# Reshaping a minibinder for a tsetse fly chromo domain protein

A phenylalanine stands out from one strand of the binding site on the chromo domain-containing protein of Glossina morsitans morsitans. Beside it runs a stretch of alanine and glycine, with acidic and basic side chains farther out. The binder is a 67-residue minibinder with two helices joined by a loop.

Target sequence: MDNKGGDEKDNKKSMGFDRGLEPSKILGAADFSGELMFIIKWKGCDEVDLVPAKEANIKCPQLVIQFYEKRLICHAPDDDKNTDGNENSAN

Starting binder: SRERERVYRRLYRKYRRKYDRLARNGSRSLRERYGPEKAERLIAILRENLELEMELELRRALEAYEN

All structures and binding changes here come from computation, not laboratory measurement. Each mutant is built on the best design so far and compared with it.

## p.Leu42Gly and p.Leu56Met

Both leucines lie in the binder's second helix. Leu42 rests on target Phe32, Ile39 and Leu50, and Leu56 on target Lys70, Ile73 and Cys74. Once p.Leu42Gly and p.Leu56Met are introduced, the predicted interaction strengthens, and both are kept.

Gly42 only grazes target Phe32 and Ile39, while Met56 lies against target Cys74. The binder shifts, bringing its Leu22 and Asn25 to target Asp46. Removing a side chain may let the helices settle differently, though neither substitution is tested alone.

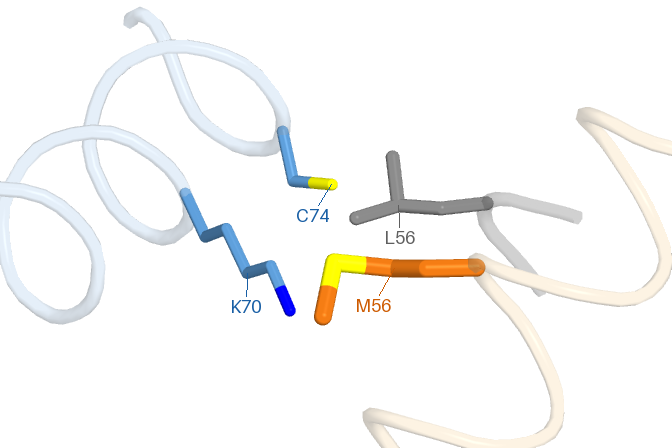
p.Leu56Met near target Lys70 and Cys74, with the old binder overlaid on the new pose, the old side chain gray, the new one orange and target residues blue. Each close-up shows one of several predicted models, with close polar atoms joined by dashes; the text counts only contacts that most of the models share.

## p.Arg33Asn

Arg33, in the binder's first helix, forms a salt bridge with target Glu47 and a hydrogen bond to the backbone of target Ser14, but sits near the positive target Arg19. Here p.Arg33Asn raises predicted binding and is carried forward.

Asn33 hydrogen-bonds to target Glu47. A neutral amide probably suits this mixed-charge patch because it engages the acid without repelling the arginine.

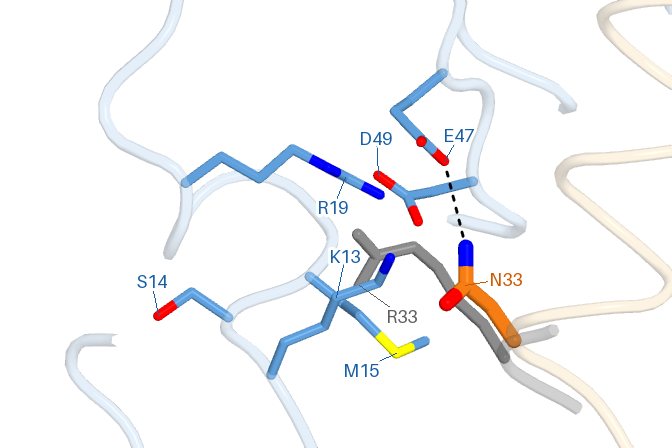
p.Arg33Asn with target Ser14, Arg19 and Glu47.

## p.Ser29Thr and p.Glu32Asp

In the first helix, binder Ser29 hydrogen-bonds to target Glu47 and the backbone of target Val48, while binder Glu32 lies near the like charge of Glu47. For predicted binding, p.Ser29Thr with p.Glu32Asp is very harmful, and the pair is dropped.

Thr29 makes only glancing contacts, and Asp32 has no steady partner. Threonine retains a hydroxyl, but its extra methyl may spoil the hydrogen-bond geometry. Aspartate, a poor helix former, could also contribute.

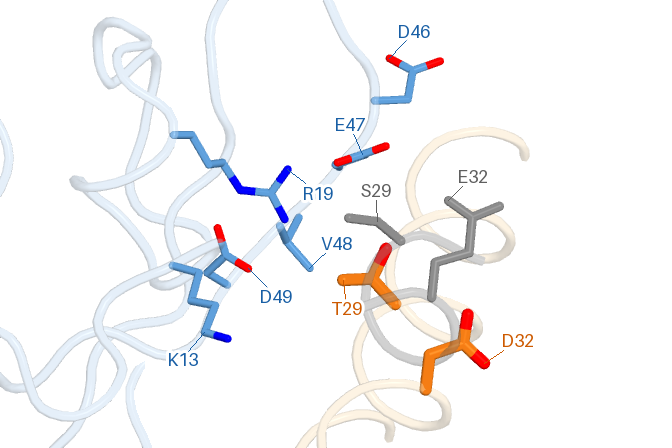
p.Ser29Thr and p.Glu32Asp near target Arg19, Glu47, Val48 and Asp49.

## p.Ser29Lys and p.Lys38Ile

Binder Ser29 bonds to target Glu47 and Val48, and Lys38, in the binder's second helix, leans on target Phe32 and Leu50. The predicted interaction between the target and the p.Ser29Lys, p.Lys38Ile mutant is essentially unaffected, so neither is adopted.

Lys29 forms a salt bridge with target Glu47, and Ile38 touches target Phe32 but no longer Leu50. The charge pair may compensate for serine's lost hydrogen bonds.

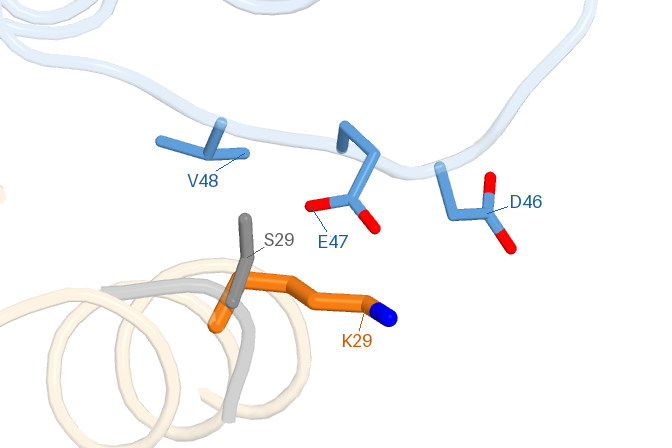
p.Ser29Lys with target Asp46, Glu47 and Val48.

## p.Ser29Ile and p.Asn33Tyr

Binder Ser29 and Asn33, a helical turn apart, both hydrogen-bond to target Glu47. Once p.Ser29Ile and p.Asn33Tyr are made, the predicted interaction is severely undermined, and both are discarded.

The mutant cannot be placed reliably on the target, so its contacts are unknown. Two bulkier, greasier side chains plausibly fit this acidic patch poorly.

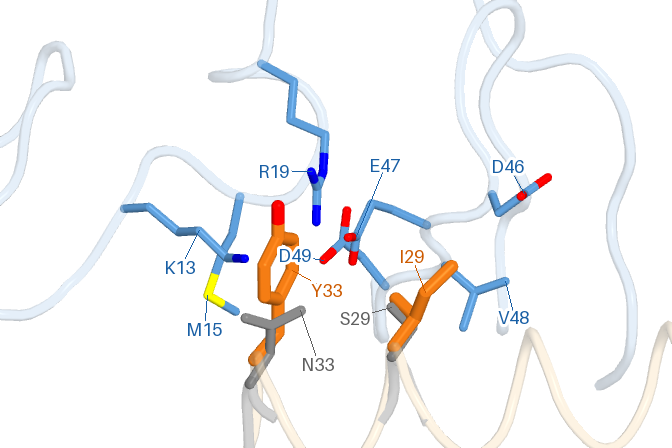
p.Ser29Ile and p.Asn33Tyr overlaid on the earlier pose, near target Met15, Glu47 and Val48.

## p.Glu53Lys

Glu53, in the binder's second helix, now forms a salt bridge with target Lys25. Once p.Glu53Lys is introduced, the modelled interaction weakens, so glutamate stays.

Lys53 finds no lasting partner, and binder Met56 loses target Lys70. A positive charge is probably unwelcome among these target lysines.

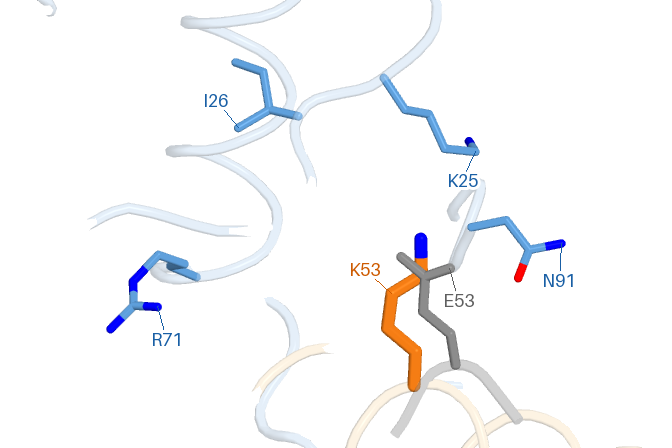
p.Glu53Lys near target Lys25, Ile26 and Arg71.

## p.Ile45Val and p.Glu53Met

Ile45, in the binder's second helix, covers target Gly28, Ala29, Ala30 and Ile39, while binder Glu53 pairs with target Lys25. Here p.Ile45Val with p.Glu53Met raises predicted binding, and both join the best design so far.

Val45 reaches the same residues with a smaller side chain. Met53 lies along target Lys25 and Leu27, suggesting that nonpolar contact with leucine and lysine's hydrocarbon stem can replace a salt bridge. Either substitution could supply the gain.

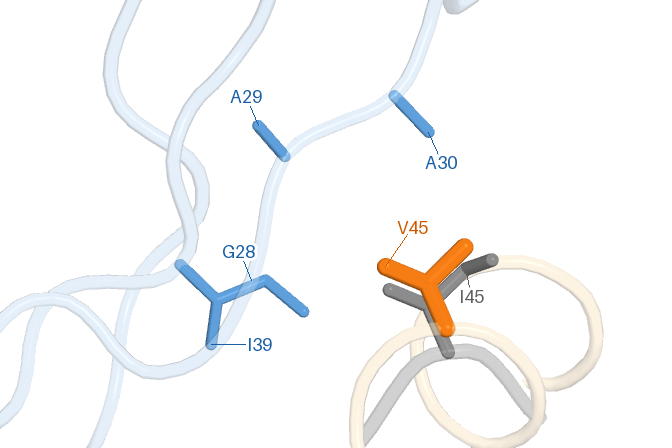
p.Ile45Val with target Gly28, Ala29, Ala30 and Ile39.

## p.Asn25His and p.Tyr34Ile

Asn25, in the binder's first helix, touches target Asp46. Tyr34, in the binder's loop, rests on target Met15 and Leu50 and hydrogen-bonds to the Leu50 backbone. For predicted binding, p.Asn25His with p.Tyr34Ile is highly damaging, and neither is retained.

His25 just brushes target Asp46, Ile34 has no stable contact, and the binder moves. Isoleucine lacks tyrosine's reach and hydroxyl, which may unseat the loop, although histidine could share responsibility.

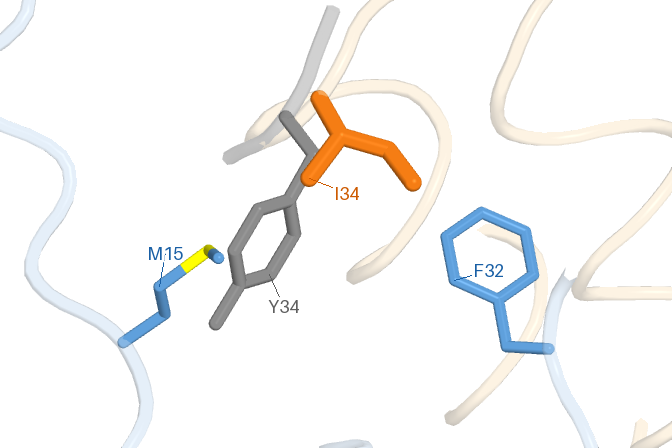
p.Tyr34Ile near target Met15 and Phe32, with the old binder overlaid on the new pose.

## p.Tyr34Arg and p.Val45Leu

Binder Tyr34 sits against target Met15 and Leu50, and binder Val45 against target Gly28 to Ala30 and Ile39. The predicted interaction between the target and the p.Tyr34Arg, p.Val45Leu mutant suffers greatly, and the pair is set aside.

No dependable pose emerges to explain the loss. Placing a charge against nonpolar residues and lengthening the side chain over the strand could both be costly.

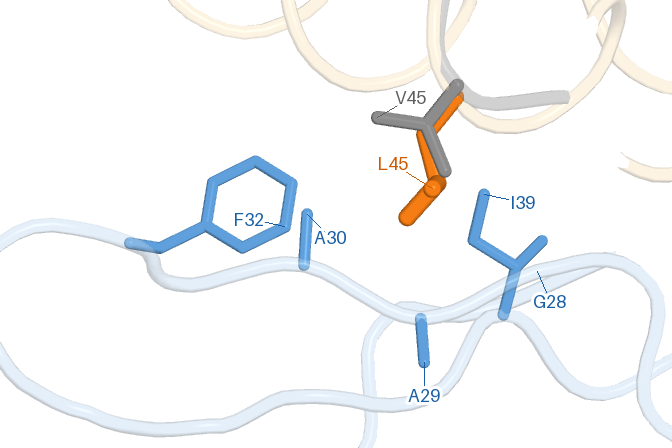
p.Val45Leu overlaid on the earlier pose, near target Gly28, Ala30 and Ile39.

## p.Gly42Leu and p.Met53Glu

Binder Gly42 skims target Phe32 and Ile39, and binder Met53 lies on target Lys25 and Leu27. Once p.Gly42Leu and p.Met53Glu restore the starting residues, the predicted interaction is undermined, so glycine and methionine remain.

Leu42 contacts target Phe32, Ile39 and Leu50, and Glu53 pairs with target Lys25 and Lys70. However, binder Leu30 and Lys38 lose target Leu50, and binder Tyr34 loses target Met15. Leucine may improve its own packing at its neighbours' expense.

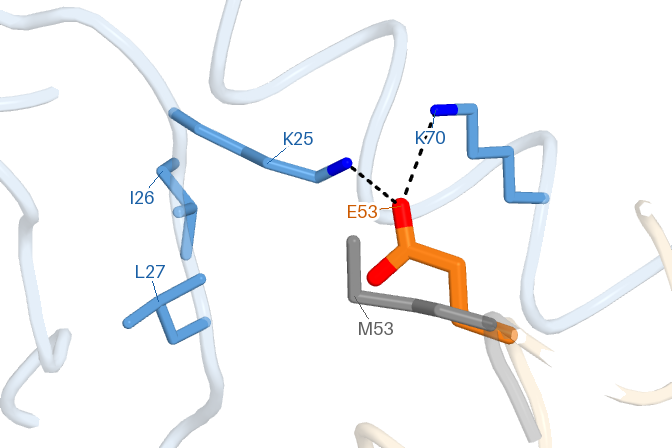
p.Met53Glu with target Lys25, Leu27 and Lys70.

## p.Ser29Lys and p.Gly42Leu

Binder Ser29 hydrogen-bonds to target Glu47 and Val48, while binder Gly42 hardly meets target Phe32 and Ile39. Once p.Ser29Lys and p.Gly42Leu are introduced, the predicted interaction weakens sharply, and both are rejected.

Lys29 again pairs with target Glu47. Leu42 touches target Ile39 and Leu50, and binder Leu30 again loses Leu50. Since Lys29 is tolerated in an earlier mutant, suspicion falls on leucine or the combination.

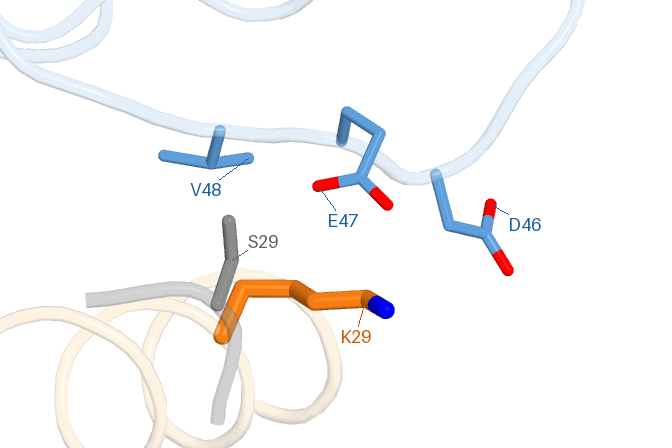
p.Ser29Lys beside target Asp46, Glu47 and Val48.

## p.Val45Leu and p.Glu63Asp

Binder Val45 covers target Gly28 to Ala30 and Ile39, whereas Glu63, late in the binder's second helix, has no regular target contact. Here p.Val45Leu with p.Glu63Asp lowers predicted binding, and neither is kept.

Leu45 retains only target Ala30, and Asp63 remains unengaged. Valine and isoleucine branch next to the backbone, a shape that seems to fit this strand better than leucine's more distant fork.

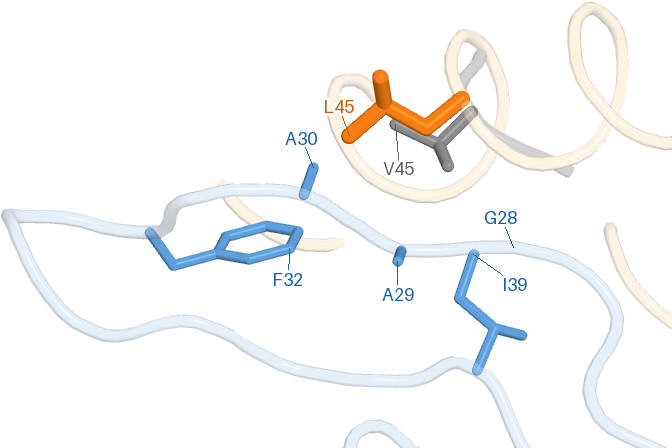
p.Val45Leu with target Gly28, Ala29, Ala30 and Ile39.

## p.Arg41Val

Arg41, in the binder's second helix, lies on target Phe32 and hydrogen-bonds to the backbone of target Asp31. For predicted binding, p.Arg41Val is of little consequence, and arginine stays.

Val41 keeps the contact with target Phe32 without the hydrogen bond, suggesting that this bond adds little.

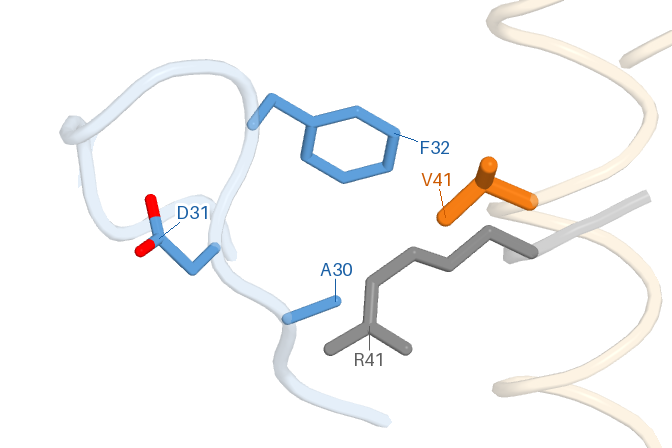
p.Arg41Val with target Ala30, Asp31 and Phe32.

## p.Arg41Tyr and p.Glu63Met

Binder Arg41 engages target Asp31 and Phe32, while binder Glu63 has no steady partner. The modelled interaction between the target and the p.Arg41Tyr, p.Glu63Met mutant is about the same, so the best design so far stands.

Tyr41 preserves arginine's contacts and adds target Ala30, but binder Val45 loses target Ala29. Met63 stays out of the interface. Position 41 appears to accept varied side chains that reach the phenylalanine.

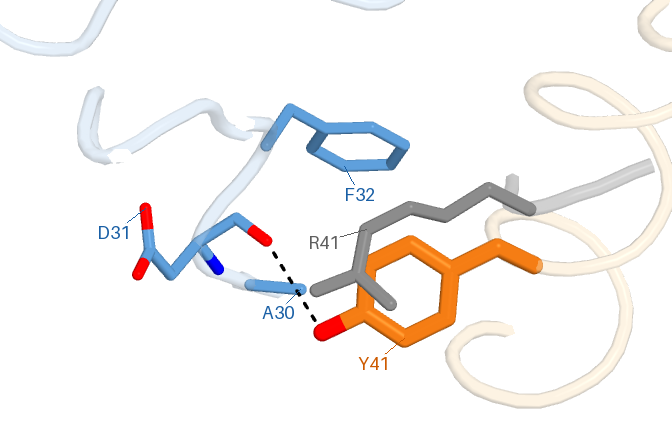
p.Arg41Tyr with target Ala30, Asp31 and Phe32.

## p.Tyr34Phe

Binder Tyr34 lies on target Met15 and Leu50 and bonds to the Leu50 backbone. Once p.Tyr34Phe is made, the predicted interaction is weakened, so tyrosine is retained.

Phe34 still touches both residues, plus target Asp49, but the hydrogen bond disappears. Because only the hydroxyl is removed, that bond very likely matters.

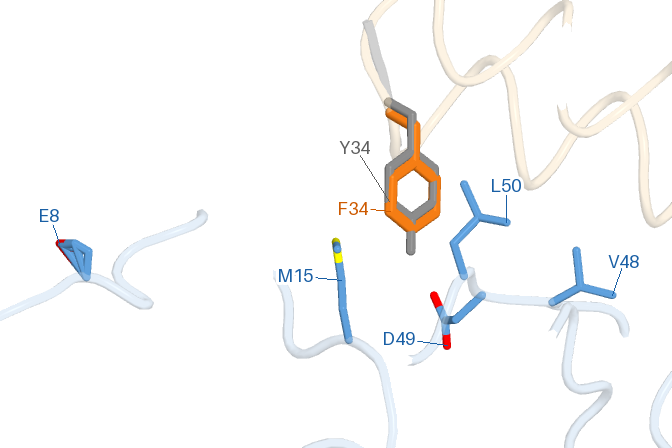
p.Tyr34Phe with target Met15, Asp49 and Leu50.

## p.Arg41Trp and p.Val45His

Binder Arg41 meets target Asp31 and Phe32, and binder Val45 covers the adjoining alanines, glycine and Ile39. Once p.Arg41Trp and p.Val45His are introduced, the predicted interaction weakens, and both are dropped.

Trp41 spreads over target Ala30 to Phe32, Met37 and Leu50. His45, however, touches only target Ala30, and binder Asn49 loses its packing and backbone hydrogen bond with target Leu27. The two rings may push the helix off the strand.

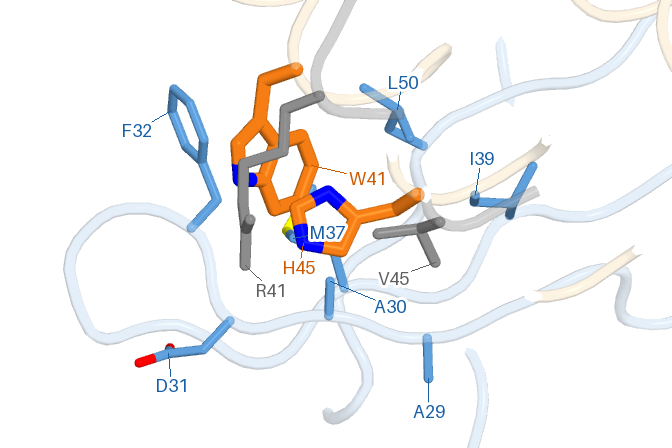
p.Arg41Trp and p.Val45His near target Ala30, Phe32, Met37 and Leu50.

## The resulting design

The best design overall carries p.Arg33Asn, p.Leu42Gly, p.Ile45Val, p.Glu53Met and p.Leu56Met. Its interface is modelled with confidence, and its predicted binding is far better than that of the starting binder.

Final binder: SRERERVYRRLYRKYRRKYDRLARNGSRSLRENYGPEKAERGIAVLRENLELMMEMELRRALEAYEN

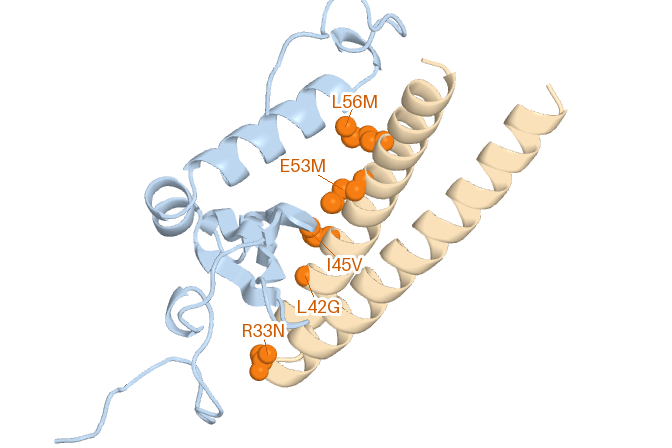
The whole final complex, with the target pale blue, the binder pale orange and the side chains that differ from the start as orange spheres.

## What this target wants from a binder

Near target Glu47, the predictions favor small, neutral hydrogen-bonding side chains: serine at binder position 29 and asparagine at 33. Lysine at 29 is tolerated in one pairing. At binder position 34 they favor tyrosine, whose ring meets target Met15 and Leu50 while its hydroxyl reaches the backbone.

Along the target's strands, they favor a close, compact fit, with glycine at binder position 42 and valine at 45, while binder Leu46 and Asn49 hold target Leu27. Methionines at binder positions 53 and 56 supply flexible nonpolar contact with target Lys25 and Leu27, and with Lys70 and Cys74, respectively. Binder position 41 accepts arginine, valine or tyrosine against target Phe32.

The predictions argue against a positive charge at binder position 53 or 33 and against losing the hydroxyl at 34. On evidence from paired substitutions, they also disfavor threonine or isoleucine at 29, leucine at 42, and leucine or histidine at 45.